The starting design was an antibody Fv modelled against the strands of a DUF2158 domain-containing protein from Hymenobacter montanus, with loops from both VH and VL touching the target. All structures and outcomes here are model predictions, and experiments might show different effects on binding.

Target sequence: MTMFAVGDTVKLKSGSPVMTVAEVEGDEVVCIWFDKSQQNKQRFPAATLIKNKPRTGSSTIVPIRPPSRHSY

Starting Fv: VH: QVQLQQSGAEVKKPGESLKISCEASGYSSSYFSIGWVRQMPGKGLEWMGIIHTVLDDTRYSPPFQGQVTITADRSITTAYLEWSSLKASDTAMYYCARDVVSVRKGGLVPWGQGTLVTVSS VL: DIQMTQSPDSLAVSLGERATINCESSQTVVQSLTGENYLAWYQQKPGQPPKLLISWASTRASGVPDRFSGSGSGTSFTLTISSLQAEDVAVYYCQQFLRDPQTFGQGTRLEIK

In silico complex, binder last:
């Protein structure tokens, strides 16, 4: 299970806009994102999310994502 | 459990400024989302706006855009509603409420007890 | 903006009888990603702040008696009180929380007949 913190940027594993974590309650992660000027807010199971890694510059070593130890 | 405590009733004159507060307790996080709701005497509920402190994002219903300011202080888990110049038509009950999106709860819960604002000459 | 319209504006129902309150939205209140209805019902008793009764169109909030139920989907929703009690005298509001500005219905005043 990936641990998320308020303020993290995330996406759905299946694909989505970049979202911001607003709350974490157990296995529920509440995310906010914008479509044009429209705010959207929704909860997702933690298991459906992956952290979004913003670009760190022109020279990076991409971190290897830890193997999943459990499934949703 | 989260509780919301609002500041006490206010009696003001037109043109005066006012800032009322909504203090959250029982939170496990310093980030919160608090909405404000107006209820004019004998009338229904009007959603005024919301602040999401995780993004420092504030949204207003159009009638309230430019008429009030919603702010927050994360260090004391408190949201504020402010008028720079009150009008008699601002006389109403003002509620704060936590904006929640979880499996069991969706909507505004809990609500503060309300702050009665009376604006008269 | 999503407009919420309740019907009726008021009703009187005998103790023990069924009360039905309707709510229509001008646009869908369904989140396209999840299929969930972002629709809540509130009860406001005289002199009190509103109280959340129903979330997600049909989920009772903690401590709400099972005589309260919500149903509907998309744009048309119903709050039902299966056996009216004296303490149910209140104004009831529906609310969409899918889109900002969030919006309430105009309210339905429920009285004992």
């Amino acid at each position: 299970m990936t641990m998320f913190a308020v303020g993290d940027t995330v996406k759905l594993k299946s694909g989505s806009p970049v979202m911001t974590v607003a709350e974490v309650e157990g296995d529920e992660v509440v995310c906010i994102w914008f479509d044009k000027s429209q705010q959207n807010k929704q909860r997702f199971p933690a298991a459906t999310l992956i952290k979004n890694k913003p670009r760190t510059g022109s020279s990076t070593i991409v971190p290897i994502r830890p193997p999943s130890r459990h499934s949703y | 459990q989260v509780q919301l405590q609002q500041s006490g009733a206010e009696v003001k004159k037109p043109g005066e400024s006012l800032k009322i507060s909504c203090e959250a307790s029982g939170y496990s996080s310093s980030y919160f989302s608090i909405g404000w709701v107006r209820q004019m005497p004998g009338k229904g509920l009007e959603w005024m706006g919301i602040i999401h402190t995780v993004l420092d994002d504030t949204r207003y219903s159009p009638p309230f855009q430019g008429q009030v300011t919603i702010t927050a202080d994360r260090s004391i888990t408190t949201a504020y509603l402010e008028w720079s110049s009150l009008k008699a038509s601002d006389t109403a009950m003002y509620y704060c409420a936590r904006d929640v999106v979880s499996v069991r709860k969706g909507g505004l819960v809990p609500w503060g007890q309300g702050t009665l604002v009376t604006v008269s000459s | 903006d999503i407009q919420m319209t309740q019907s009726p504006d008021s009703l009187a129902v005998s103790l023990g009888e069924r009360a039905t309150i309707n709510c229509e939205s001008s646009q869908t209140v369904v989140q396209s990603l999840t299929g969930e209805n972002y629709l809540a019902w509130y009860q406001q008793k005289p002199g009190q702040p509103p109280k959340l009764l129903i979330s997600w169109a049909s989920t009772r909030a903690s401590g709400v008696p099972d005589r309260f139920s919500g149903s509907g989907s998309g744009t048309s929703f119903t709050l039902t009180i299966s056996s009216l009690q004296a303490e149910d005298v209140a104004v009831y509001y529906c609310q969409q929380f899918l889109r900002d500005p969030q919006t309430f219905g105009q309210g339905t005043r429920l009285e004992i007949k």

Numbering is sequential along each chain, with no antibody scheme. Binder residues carry VH or VL, and all others belong to the target.

VH CDR-H2 covered a largely nonpolar patch of V6, T20, A22, I32 and F34. In CDR-H3, VH R98 and VH D99 formed salt bridges with E23 and K41, respectively. VL CDR-L1 lay along W33 and K41 to R43, while CDR-L3 reached Q38 to N40.

The first candidate, VH S33→D + VH D57→N, was a better predicted binder and became the parent sequence. In CDR-H1, VH S33 had only grazed K41, whereas aspartate formed a salt bridge with it. In CDR-H2, VH D57 had rested against F34, and asparagine made little contact there. The new charge pair seemed the likelier source of the gain, although neither substitution was tried alone.

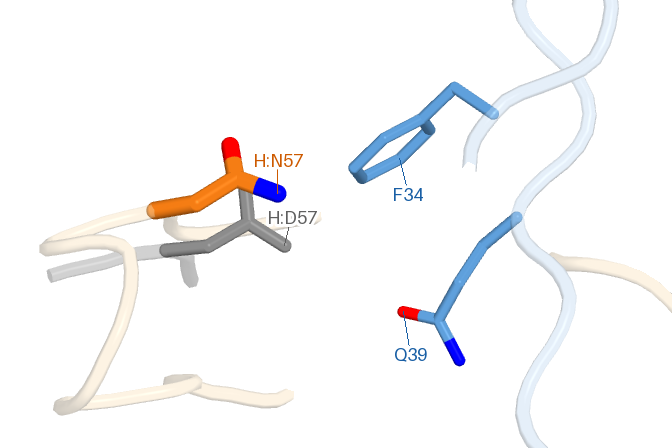
VH D57→N near target F34 and Q39, with the old side chain in gray, the new one in orange and target residues in blue. Dashes in these pictures mark polar contacts in a single prediction; a bond that most other predictions lack is treated as absent in the text.

With VL R99→K, predicted binding was essentially unchanged, so the parent sequence stayed. This CDR-L3 arginine had hydrogen-bonded to Q38 in the parent, and lysine simply lay against that residue. VH V101 also lost contact with V30. Lysine preserves the positive charge and much of the reach, which apparently sufficed.

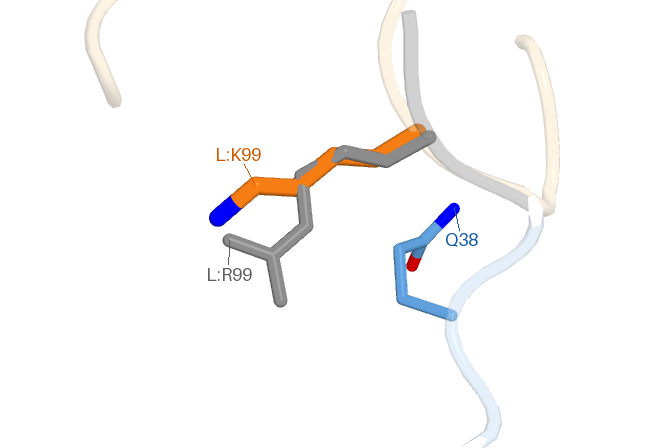
VL R99→K beside target Q38.

VH H52→N improved predicted binding and was carried forward. The CDR-H2 histidine had touched and hydrogen-bonded to Q39, while the smaller asparagine just brushed I32. The Fv repositioned: VH R59 traded its bond to the S37 backbone for one to Q39, VL Q31 met W33, and VL D100 gained a backbone hydrogen bond with Q38. Removing the ring may have let the surrounding loops settle more favorably.

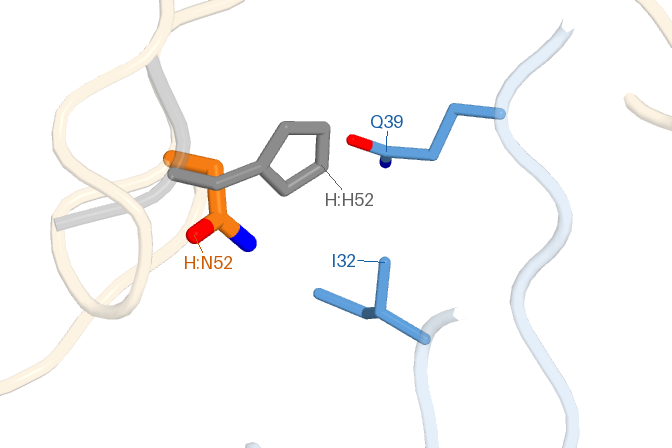
VH H52→N with target I32 and Q39.

VH N52→K + VH L55→Y + VL L33→F + VL D100→N gave a far poorer predicted binder and was dropped. Its placement on the target was too uncertain to read contacts from. In the parent, VH L55 fitted against T20, I32 and F34, and VL L33 against L12, W33 and F44. Aromatic rings may have crowded those patches, but the long, charged lysine near I32 or the altered VL D100 beside Q38 could also have been responsible.

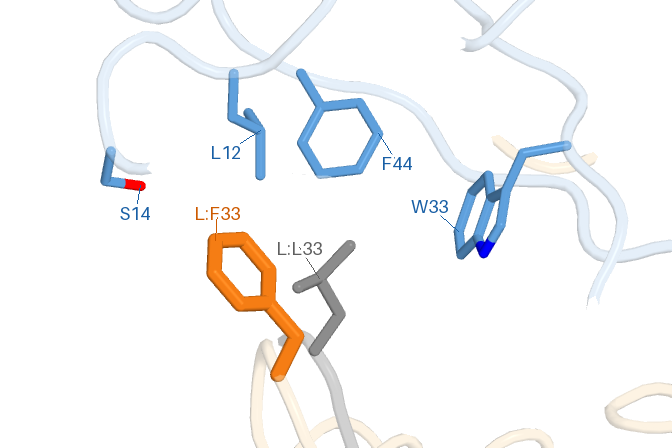
VL L33→F laid onto the earlier design's pose, with target L12, S14, W33 and F44.

For VL Y38→N + VL R99→K, predicted binding was reduced, and the parent was retained. The CDR-L1 tyrosine had hydrogen-bonded to both Q42 and the K41 backbone, and the shorter asparagine kept only the Q42 bond. The lysine hardly reached Q38. VL Q31 and VL W56 gained contact with Q42, but VH V103 lost R43. Since VL R99→K had been neutral on an earlier parent, suspicion fell on the tyrosine replacement, at least in this setting.

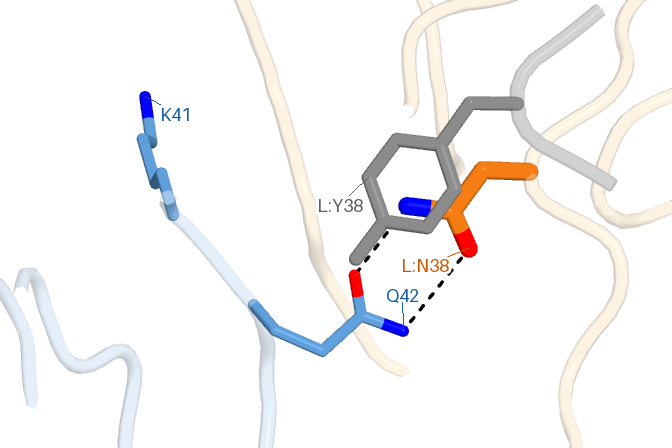
VL Y38→N next to target K41 and Q42.

VH D33→I + VH N57→I + VL Y38→I + VL L98→F sharply reduced predicted binding and was discarded. VH I33 touched K41 but could not form a salt bridge. VH I57 leaned on F34, giving up the bond to Q39 that asparagine made in this parent. VL I38 lost both of the tyrosine's hydrogen bonds, and VL F98, like the leucine before it, only skimmed the target. Stripping polar partners from a lysine and glutamines was plausibly costly, despite new bonds from VL R99 to Q38 and N40.

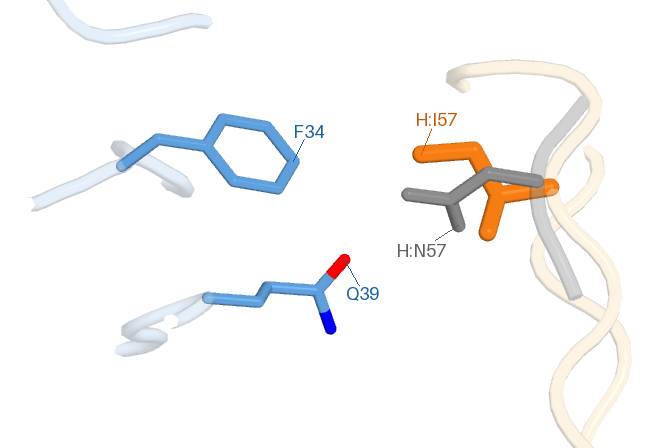
VH N57→I with target F34 and Q39.

The candidate VH V54→L + VH D99→A was a much poorer predicted binder and was not kept. Leucine contacted V6 and A22 just as valine had. Alanine, however, scarcely met K41, with which VH D99 had made a backbone hydrogen bond. The VH N57 bond to Q39 and the VH V101 contact with V30 also disappeared. The contacts pointed toward the lost aspartate, without clearing the larger leucine.

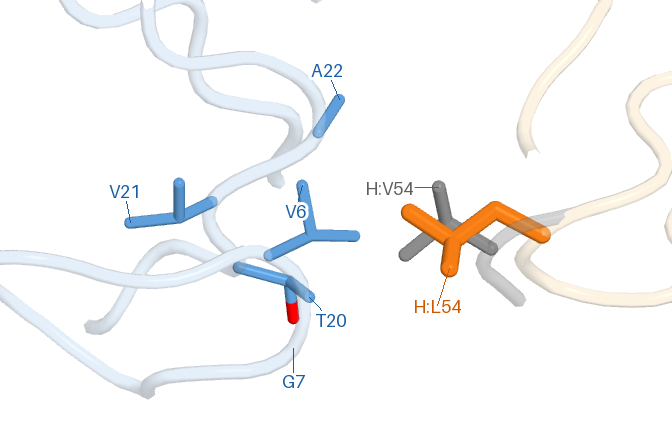
VH V54→L near target V6, G7, T20, V21 and A22.

With VH N57→D + VH V101→I + VL Y38→S + VL D100→E, predicted binding was greatly reduced, and the parent stood. No reliable binding arrangement emerged. The original residues had all engaged the Q38 to Q42 stretch, through hydrogen bonds or, for VH V101, a fit against V30, K41 and Q42. Changing size or charge throughout that region may have been too disruptive, but no single cause could be identified.

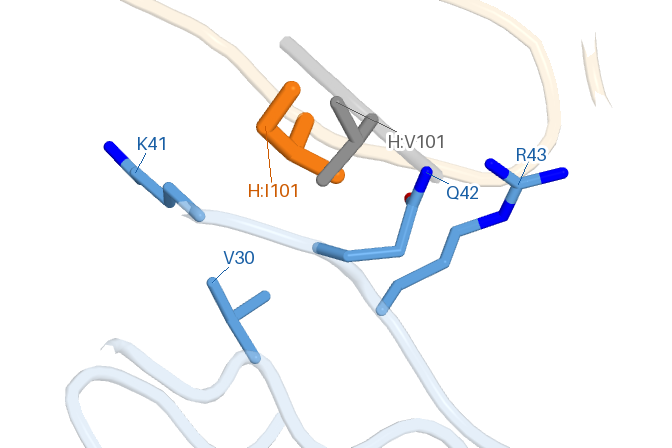
VH V101→I among target V30, K41, Q42 and R43.

VH R59→S + VH R98→Y produced a far poorer predicted binder, which was set aside. In CDR-H2, serine bonded to Q38 where arginine had engaged Q39. The tyrosine made no lasting contact, so the VH R98 salt bridge to E23 was gone. The Fv also moved, gaining contacts with F34, Q42 and P45 while losing VH Y31 on V6, VH V101 on V30 and VL Q31 on W33. That loss of nonpolar contact may have mattered as much as either arginine.

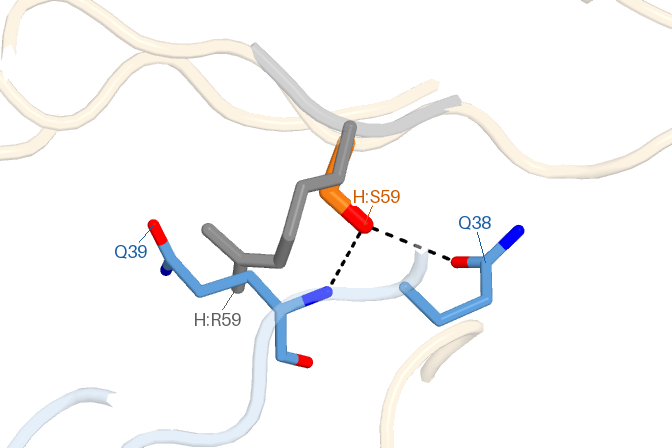
VH R59→S near target Q38 and Q39, with the old binder laid onto the new pose.

After VH R59→P + VH D99→S, predicted binding was again much reduced, leaving the parent in place. Proline abandoned Q39 and may have strained its strand, while serine lost the backbone bond with K41. New contacts from VH P62 to Y72 and VL R99 to N40 did not compensate. Both replacements of VH D99 had now fared badly, suggesting a role for an acid near K41, though each came with another substitution.

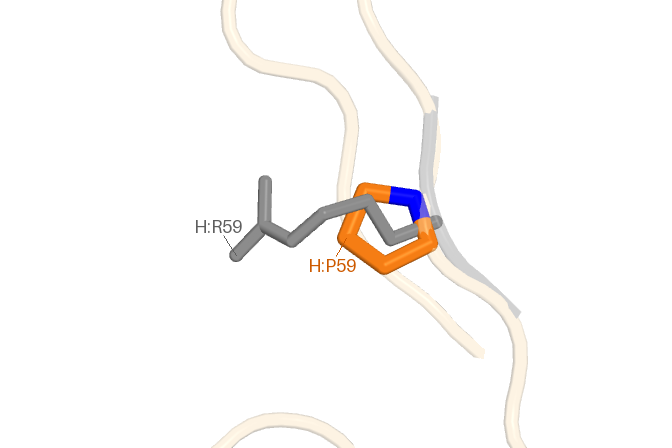
VH R59→P with the old binder laid onto the new pose and no target residue near enough to draw.

VH D33→N + VH S102→D was a far poorer predicted binder and was rejected. It could not be placed on the target with confidence. Asparagine removed the charge that had paired with K41. In CDR-H3, VH S102 had made a backbone hydrogen bond with R43, but E25 and E28 were also nearby and could have repelled an aspartate. Either effect might explain the result.

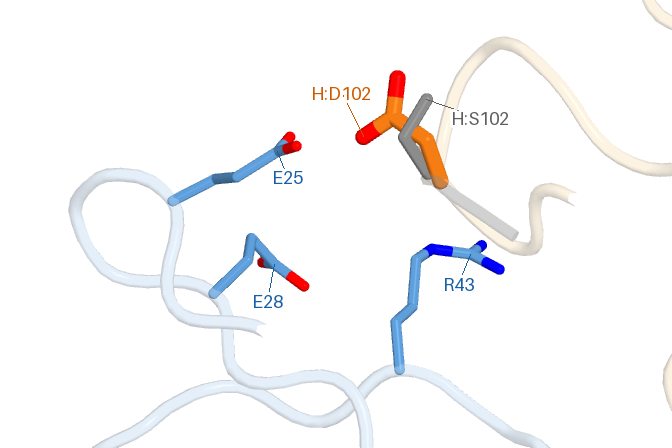
VH S102→D near target E25, E28 and R43.

VL R99→K, tried alone on the current parent sequence, left predicted binding about the same and was not adopted. Arginine and lysine both rested against Q38, while VH V101 exchanged its V30 contact for R43. This position seemed indifferent to which basic residue it held.

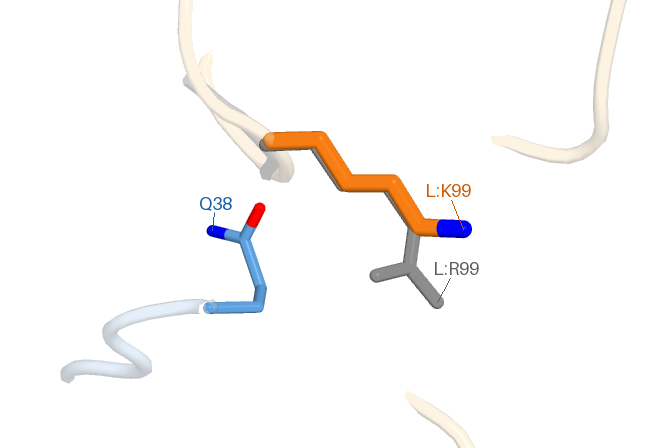
VL R99→K beside target Q38, with the old binder laid onto the new pose.

VH V100→P + VL Y38→N was a better predicted binder and became the new parent sequence. The CDR-H3 valine had only brushed K41, and proline had no persistent contact. Asparagine again kept the Q42 bond and lost the one to the K41 backbone. The Fv shifted, so VH S102 bonded to E23 and VL Q31 met Q42, although VH D33 came close to the similarly charged E23. The VH R59 bond to Q39, the VH D99 backbone bond with K41 and the VH V101 contact with V30 were lost.

Because VL Y38→N had earlier appeared in a poorer candidate, proline may have shaped CDR-H3 in a way that suited it. The contacts alone did not explain the gain.

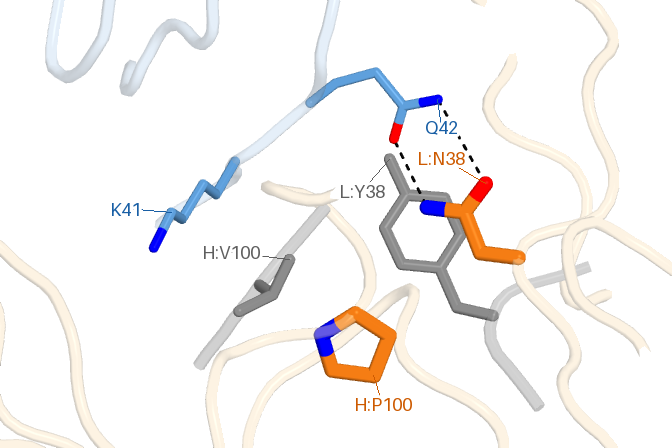
VL Y38→N and VH V100→P with target K41 and Q42.

VH R59→E + VL T34→E reduced predicted binding and was not retained. Glutamate touched Q39 much as arginine had. In CDR-L1, VL E34 still contacted F44 and Q42 but lacked the threonine's hydrogen bond to Q42. The bonds from VL E36 to Q42 and VH S102 to E23 also went, despite added contacts with I32, F34 and R43. Placing another acid near VL E36 may have disturbed the bonding around Q42.

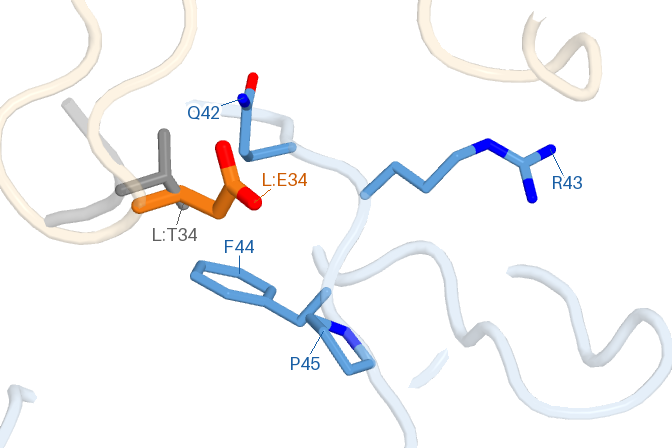
VL T34→E with target Q42, R43, F44 and P45.

With VH I50→E + VH R59→Y + VH R98→S + VH G107→K, predicted binding improved, and the substitutions were kept. VH I50 had made no lasting contact, but glutamate reached from CDR-H2 to hydrogen-bond with Q39 and form a salt bridge with K41. The other new residues stayed clear of the target, so the arginines' contacts with Q39 and E23 were surrendered. VH V103 engaged E23 and E25, VH N52 met I32, and VH D33 no longer crowded E23. The glutamate was the most plausible contributor, though not isolated, and neither arginine was indispensable in this setting.

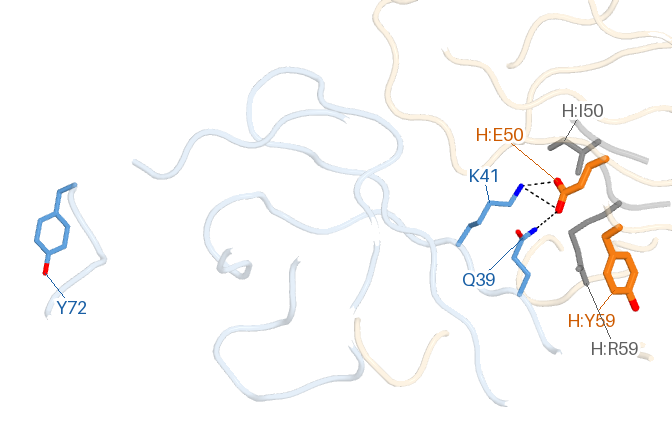
VH R59→Y and VH I50→E with target Q39, K41 and Y72.

That candidate was the best overall, a far better predicted binder than the start, with a confidently modelled interface. It carried VH S33→D + I50→E + H52→N + D57→N + R59→Y + R98→S + V100→P + G107→K, together with VL Y38→N.

Final Fv: VH: QVQLQQSGAEVKKPGESLKISCEASGYSSSYFDIGWVRQMPGKGLEWMGEINTVLDNTYYSPPFQGQVTITADRSITTAYLEWSSLKASDTAMYYCASDPVSVRKGKLVPWGQGTLVTVSS VL: DIQMTQSPDSLAVSLGERATINCESSQTVVQSLTGENNLAWYQQKPGQPPKLLISWASTRASGVPDRFSGSGSGTSFTLTISSLQAEDVAVYYCQQFLRDPQTFGQGTRLEIK

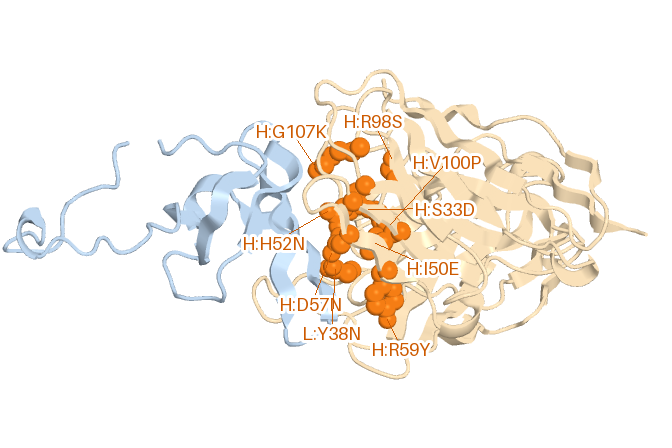
The whole final complex, with the target in pale blue, the binder in pale orange and side chains that differ from the start as orange spheres.

For this target, the predictions favored acids around K41, supplied by VH D33, VH E50 and VH D99. They also favored hydrogen-bonding partners for the glutamines: VH E50, VH N52, VH N57 and VL D100 for Q39, and VL T34, VL E36 and VL N38 for Q42. VL E36 additionally paired with R43. Along the acidic E23 to E28 edge, the favored design offered VH S102, VH V103, VH R104 and VH K105, with the arginine forming a salt bridge to E23. Modest aliphatic side chains covered the nonpolar patches, with VH V54 on V6 and A22, VH L55 on T20, I32 and F34, and VL L33 on L12, W33 and F44.

The predictions argued against removing the acids near K41, putting hydrophobic residues in place of the glutamines' polar partners, enlarging those aliphatic residues, or adding negative charge at VH 102 or VL 34. All of these warnings came from combined substitutions, so they are firmer as a pattern than for any single position.